A tryptophan near the start of the chain is the bulkiest residue in our site, a patch of strands and loops on the ferredoxin subunit of nitrite reductase and ring-hydroxylating dioxygenase from Methanosarcinaceae.

Here is the target: MSAWIVAMEDKLAEEKMNVITVEGKKILLIRKEGTVYAIDNKCPHMGCPLKGGILEGYVLKCSCHNWGFDIRTGMNAKTGAYVDKPDSKVSTYQTKISDGNISVML

And here is our starting nanobody: ELQLVESGGGLVQAGGSLTVSCAASGRTISNSVLGWSRQAPGKERELVAGITSRGNTIYADTVKGRFTISRDNAKNTLYLQMNSLKPEDTAMYYCAANVQESPGDYSYYWGQGTQVTVSG

Here is the predicted structure of the unmutated complex.
Amino acid sequence: MSAWIVAMEDKLAEEKMNVITVEGKKILLIRKEGTVYAIDNKCPHMGCPLKGGILEGYVLKCSCHNWGFDIRTGMNAKTGAYVDKPDSKVSTYQTKISDGNISVML
Amino acid sequence: ELQLVESGGGLVQAGGSLTVSCAASGRTISNSVLGWSRQAPGKERELVAGITSRGNTIYADTVKGRFTISRDNAKNTLYLQMNSLKPEDTAMYYCAANVQESPGDYSYYWGQGTQVTVSG
């Protein structure tokens, strides 16, 4: 099922992160250079939350093992400890900003 | 746990009006972003309208000028006034609330829906 939801007021500061739980799924919102990106909040390596990781450019590094993911595409940037799952990635979600609101397409 | 219960749906003639309501219980929604979505048979659920805790609203282009979202925080209730209804507005209408659990951590809740059917 794909549907837009109104996720939050457009108050997410540059490089700040919010998590939204929808039907058990945790979605991480990140603002970078004016755009809000939405990705799964779960690192596929060991399941650590990605919220609170270090964002370097567009690569968000998981705090547990420093695996990085490009927030625009969800692709593994192959940073951190040994990568034994080279096709690991995180899902991404469309966003839009309209009339003072951030919306996410589930 | 927050519960959202929609009511006020029904059968209405094209060109008519209808108000649907969403009563929240278990938690207050006064500080939450709220919204209405709808799903017609065989179609994806689509956002209809949203309202922030500060009263900022958004509308889908297909309903602008015809639908008005509002909230009554004292009654913990969300409303959707639907005017100039068209057959393509026929859908199950769902209330939603995005509730802050802690700073930077939100949970999104859906109601069970109320059916609106526009004939003609």

Every structure and every effect on binding is computed, and none is measured. Residues are numbered sequentially along each chain, with no antibody scheme. Each variant is compared with its parent, the best design so far.

We begin with G104L/D105W, a predicted setback. Two bulky hydrophobic side chains replace a glycine and an aspartate in the binder's CDR3. Neither design has a reliable placement on the target, so contacts cannot tell us why.

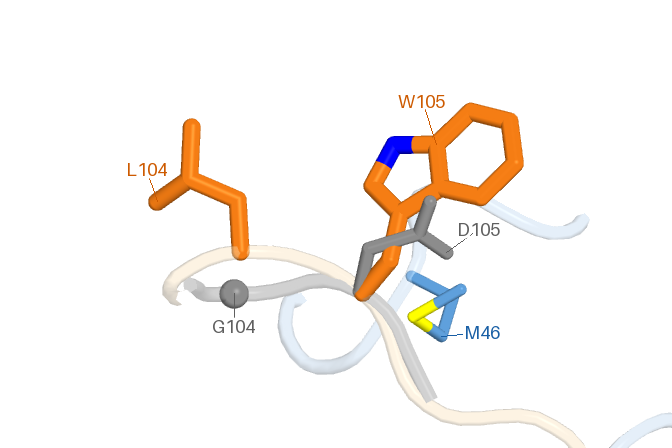
G104L/D105W near target Met46, with the parent laid onto the variant's pose, old side chains in gray, new ones in orange and the target in blue. These views use one predicted model apiece and draw its polar contacts as dashes; the discussion ignores those that don't recur across predictions.

R54N/Y108Q is evaluated next, and the computed call is unfavorable. The binder gives up a positive charge in CDR2 and an aromatic ring in CDR3. Its placement remains uncertain, and we keep the starting design.

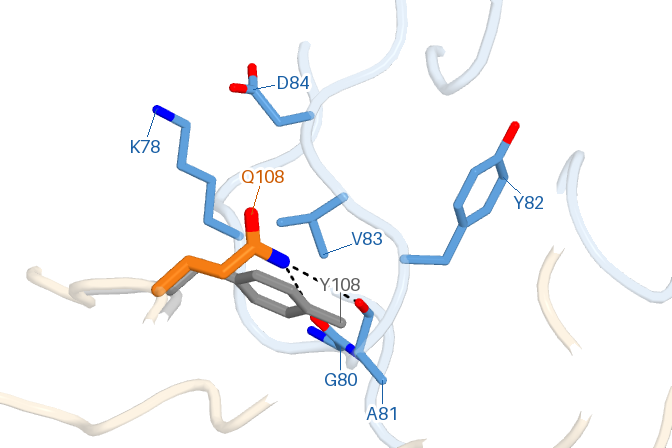
Y108Q near target Lys78, Tyr82 and Asp84, with the parent laid onto the variant's pose.

With T57A, predicted binding is far stronger than the parent's. Trimming this CDR2 threonine gives us a credible complex, though the alanine only grazes target Asp99, which hardly explains so large a gain. We carry T57A forward.

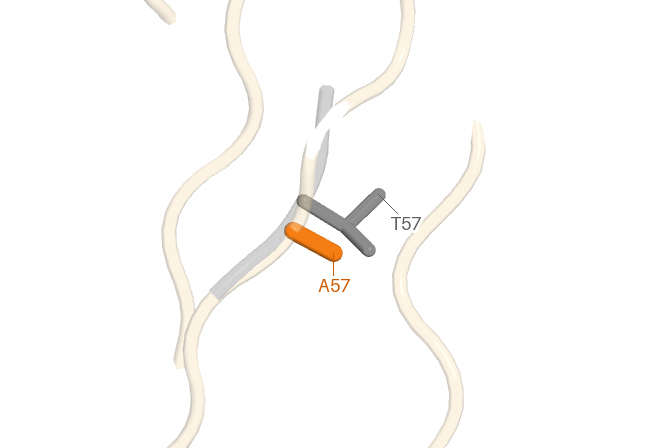
T57A, with no target residue close enough to be drawn.

Modelling places T52N far above its parent. The binder's threonine rests against target Glu9. Asparagine keeps that contact, leans on target Asn101, and hydrogen-bonds to both Asn101 and the backbone of Gly100. Its longer reach and its amide, both donor and acceptor, plausibly suit this polar turn. Meanwhile, binder Arg54 is no longer close to the like charge of target Lys11, and binder Ile58 leaves Asn101. The parent now carries T52N/T57A.

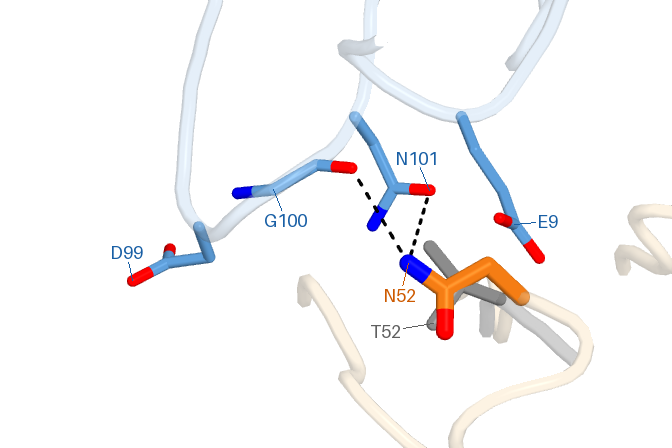
T52N among target Glu9, Asp99, Gly100 and Asn101.

G50S is predicted to underperform the parent badly. This CDR2 glycine just brushes target Val6, and with serine the binder has no dependable placement. There may be no room for even a small side chain.

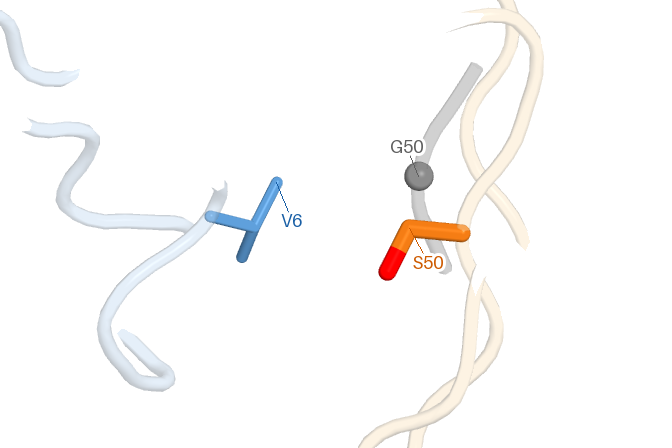
G50S beside target Val6.

For Y106R, the model expects binding to fall. The binder's tyrosine lies against target Asn18 and Ile20, while its backbone pairs with Val19 and Thr21 like a neighboring strand. Arginine preserves the pairing and the Ile20 contact but trades Asn18 for Met8. Binder Asn98 gains a hydrogen bond to target Val6's backbone, yet binder Arg45 loses its salt bridge to target Glu23, and binder Trp110 leaves target Ile5. A ring may seat CDR3 better than a flexible, charged chain.

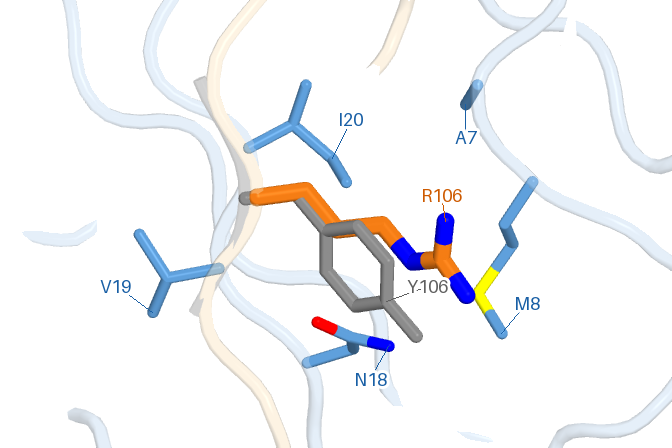
Y106R with target Met8, Asn18, Val19 and Ile20.

Y108M amounts to a predicted setback. Like the CDR3 tyrosine it replaces, methionine touches target Ile5 and Val22 and pairs its backbone with Thr21. But binder Trp110 loses its contact with Ile5 and its hydrogen bond to target Glu23, suggesting that the tyrosine helps position this framework neighbor.

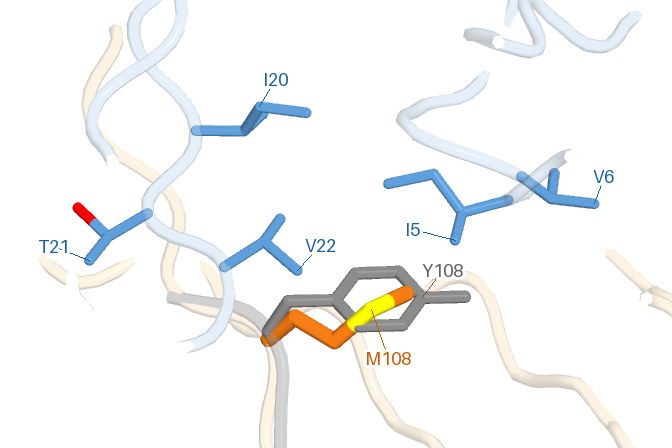
Y108M with target Ile5, Thr21 and Val22.

For Y106F/S107K, the computed call is neutral. Phenylalanine reproduces the tyrosine's contacts with target Asn18 and Ile20, along with its backbone pairing, and lysine, like serine, only skims target Thr21. The tyrosine hydroxyl looks dispensable, although the substitutions could offset each other. We keep the parent.

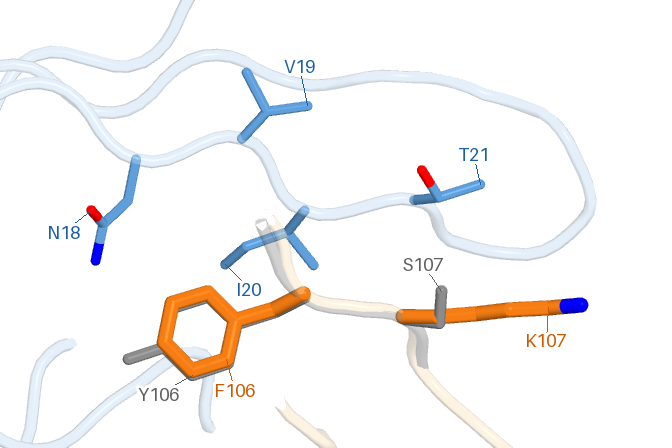
Y106F/S107K along target Asn18, Val19, Ile20 and Thr21.

Now take Y108L, whose modelled binding is weaker than the parent's. Leucine still meets target Ile5 and Val22 and pairs with Thr21. However, binder Trp110 no longer rests on Ile5 or target Glu23, and binder Arg45 loses its salt bridge. Again, a hydrophobic replacement holds the local contacts while the framework loses some.

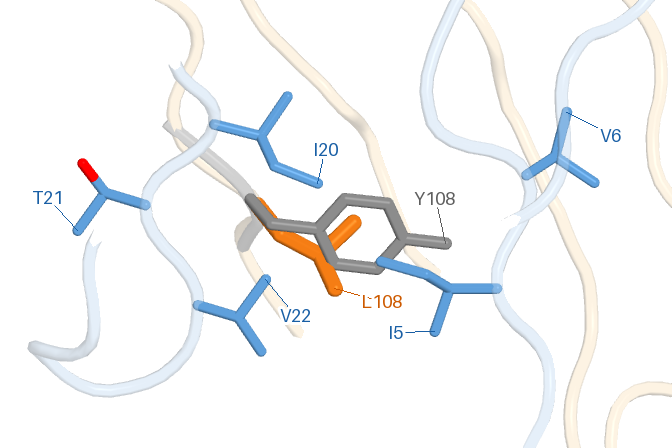
Y108L with target Ile5, Thr21 and Val22.

The prediction puts G104V/Y106L below the parent. Leucine retains the tyrosine's partners, and valine keeps the glycine's backbone pairing with target Val19. The difference is at target Lys51, which loses hydrogen bonds to the binder's backbone at positions 103 and 104, instead touching the valine and forming a salt bridge with binder Asp105. That may be a poor exchange, but we cannot separate it from the loss of the ring.

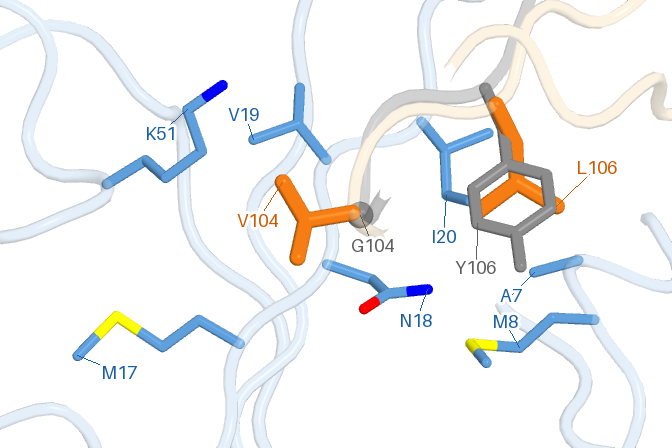
G104V/Y106L with target Asn18, Val19, Ile20 and Lys51.

V33L/N98I is expected to underperform by a wide margin. In the parent, Val33 of CDR1 nestles against target Val6, Met8 and Glu9, and Asn98 of CDR3 hydrogen-bonds to target Ala7's backbone. The variant cannot be placed reliably. Leucine may crowd its spot, and isoleucine's side chain cannot make that bond, so either could be responsible.

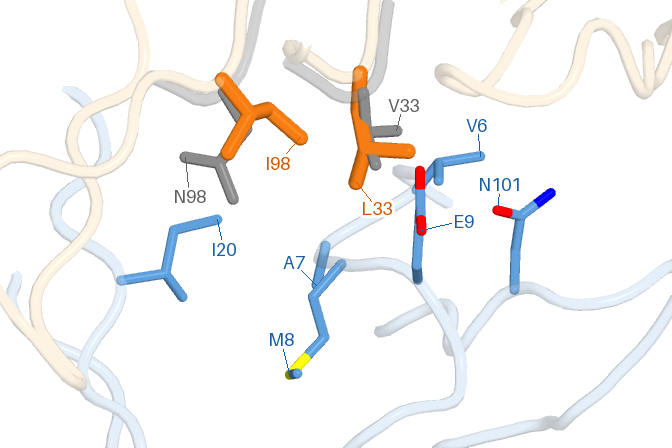
V33L/N98I with target Val6, Ala7, Met8 and Glu9.

For N52F/Y106R, the model expects binding to fall sharply. Phenylalanine touches target Val6, Glu9 and Asn101 but forfeits the asparagine's hydrogen bonds, while arginine again lets go of target Asn18. Some contacts form elsewhere, but others go, including binder Ser53's hydrogen bond to Glu9. Since Y106R alone costs less, the ring at position 52 probably adds to the damage.

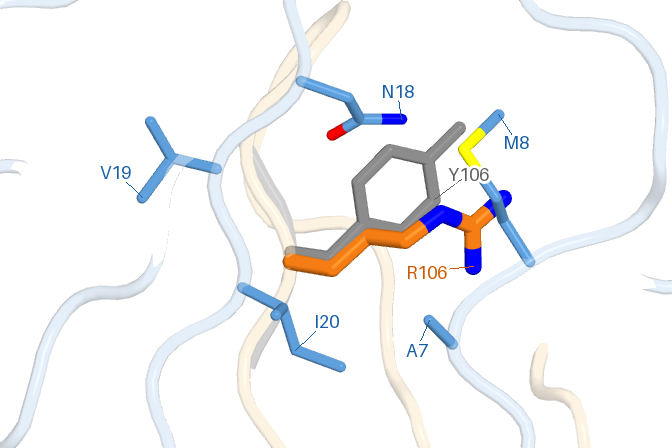
Y106R with target Ala7, Met8, Asn18 and Ile20.

The summary for N52R/Y108F is a large predicted setback. A long cation replaces the amide facing target Gly100 and Asn101, the ring facing Ile5 and Val22 loses its hydroxyl, and no trustworthy complex emerges. We cannot judge phenylalanine alone from this pair.

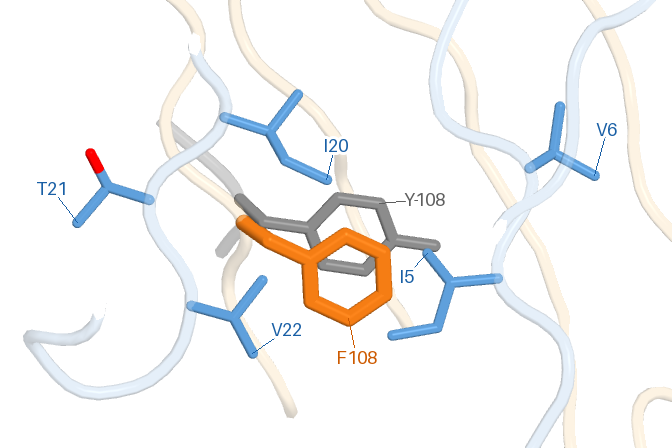
Y108F with target Ile5, Val6 and Val22.

Y108I draws a strongly unfavorable call from the model. Isoleucine keeps target Val22 and the backbone pairing with Thr21, but shifts from Ile5 to Ile20, and binder Trp110 loses its hold on target Glu23. A side chain that branches next to the backbone seems a particularly poor stand-in for the long, flat ring.

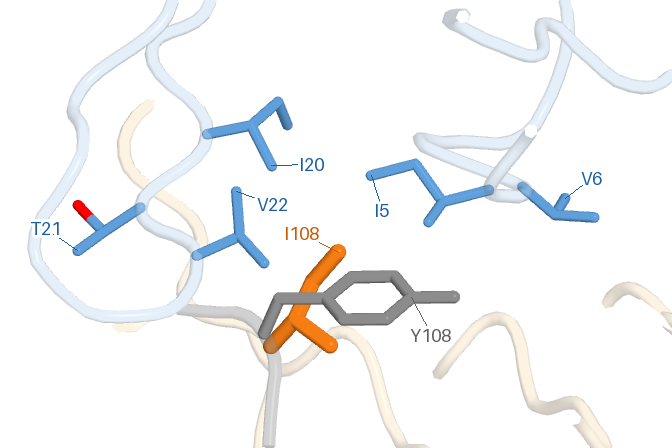
Y108I with target Ile5, Ile20 and Val22.

With N52G/Y108E, predicted binding is far weaker than the parent's. Glycine removes the hydrogen-bonding amide, and glutamate puts a charge where the tyrosine meets the target's hydrophobic Ile5 and Val22. Both are plausible liabilities, but the pose is too uncertain to interpret.

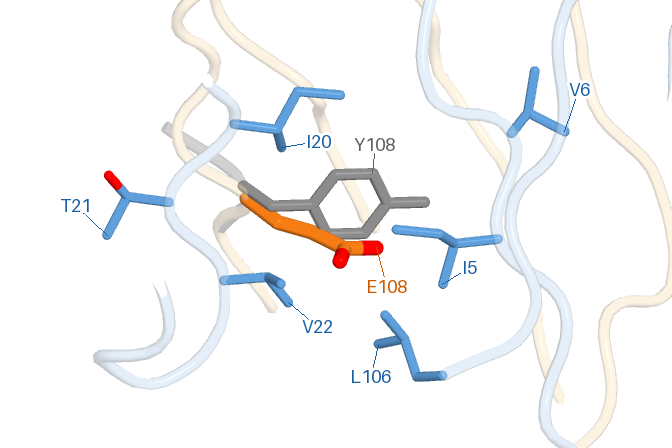
Y108E near target Ile5, Ile20 and Val22, with the variant laid onto the parent's pose.

Modelling places Y108T far below the parent. The binder has no convincing placement. Threonine is branched like isoleucine, but shorter and more polar, so it probably cannot span target Ile5 and Val22 as tyrosine does.

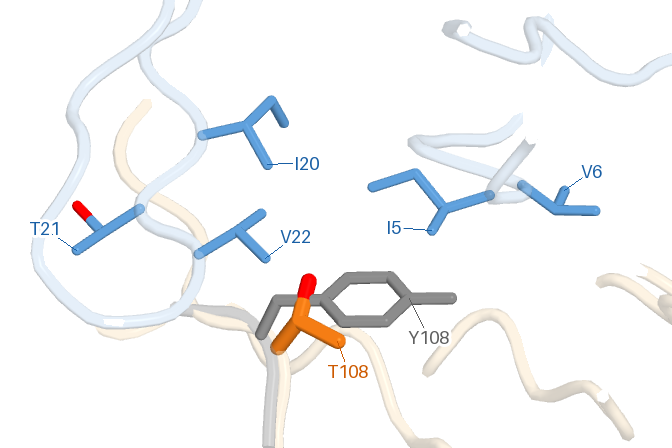
Y108T with target Ile5, Thr21 and Val22.

N52K is predicted to underperform severely. You might expect lysine to welcome nearby target Glu9, yet the pose becomes unreliable. The asparagine's hydrogen bonds to target Gly100 and Asn101 appear to matter more than a complementary charge.

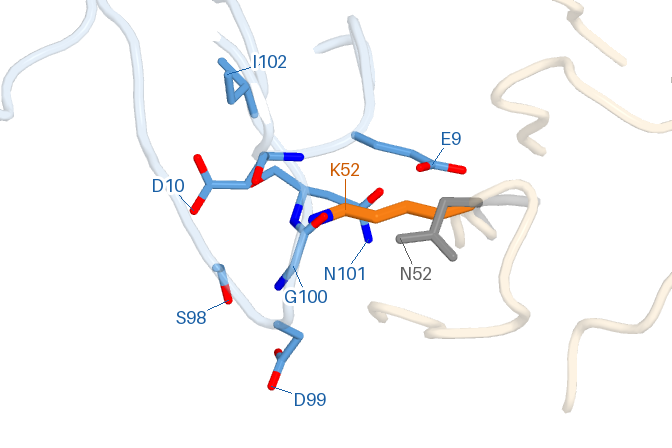
N52K near target Glu9, Asp99, Gly100 and Asn101, with the variant laid onto the parent's pose.

For I58L/S107Q, the model expects binding to rise. In CDR2, leucine keeps the isoleucine's contacts with target Val6 and Asp99 and adds Asn101. In CDR3, where serine scarcely reaches target Thr21, glutamine lies against it and hydrogen-bonds to its backbone. Binder Asp105 also gains a salt bridge to target Lys51. Either substitution could supply the benefit, and both join the parent.

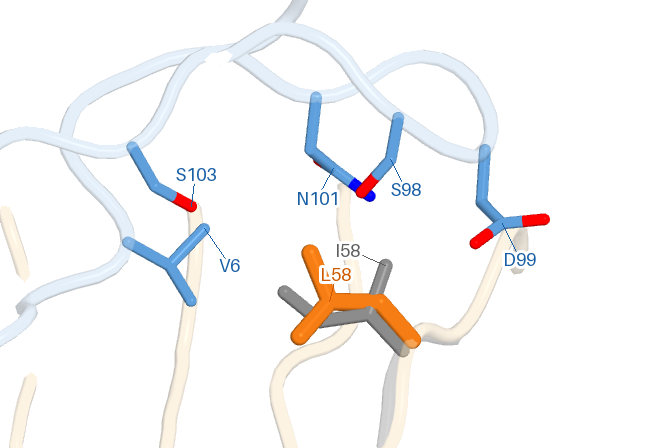
I58L with target Val6, Asp99 and Asn101.

G104N/Q107D comes out as a predicted setback. Asparagine preserves the backbone pairing with target Val19, but binder positions 103 and 104 lose their backbone bonds to target Lys51, as in the valine variant. The shorter aspartate loses the glutamine's hydrogen bond and only grazes target Thr21. Either loss could matter, and the parent stays.

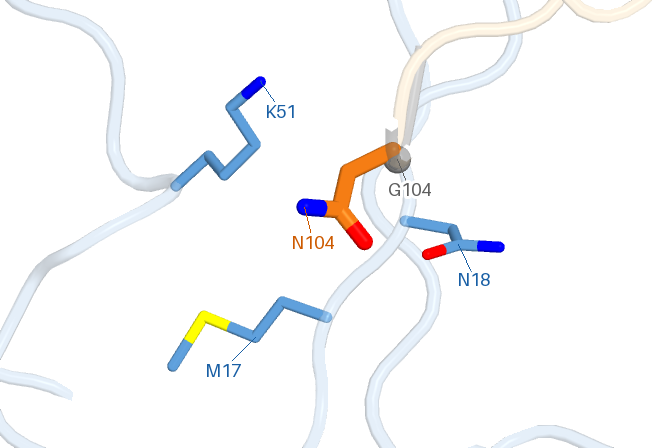
G104N with target Met17, Asn18 and Lys51.

Our best design, then, is T52N/T57A/I58L/S107Q, with a confidently modelled interface and predicted binding far better than the start's.

Here is its sequence: ELQLVESGGGLVQAGGSLTVSCAASGRTISNSVLGWSRQAPGKERELVAGINSRGNALYADTVKGRFTISRDNAKNTLYLQMNSLKPEDTAMYYCAANVQESPGDYQYYWGQGTQVTVSG

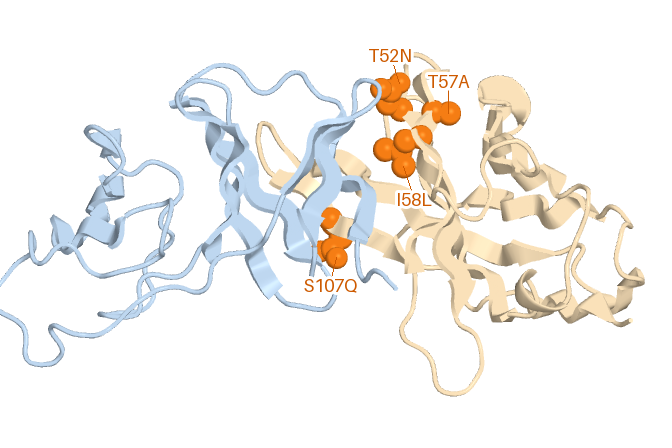
The final complex, with the target in pale blue, the binder in pale orange and side chains that differ from the start as orange spheres.

So what does this target want? The predictions favor a CDR3 that pairs its backbone with target Val19 and Thr21. Along that loop they favor glycine at 104, an aromatic ring at 106 against target Asn18 and Ile20, and tyrosine at 108 across target Ile5 and Val22. Beside it, the binder's Trp110 and Arg45 engage target Glu23.

In CDR2, they favor asparagine at 52 for the target's Gly100 and Asn101, with glycine at 50 and alanine at 57. Binder Leu58 and Gln107 are supported as a pair, as is keeping Val33 and Asn98.

They argue against aliphatic or small polar replacements at binder position 108, especially those branched beside the backbone, against arginine at 106, and against trading the amide at 52 for charge or bulk. And whenever a substitution keeps its own contacts, check its neighbors, because on this target the predicted losses often show up there.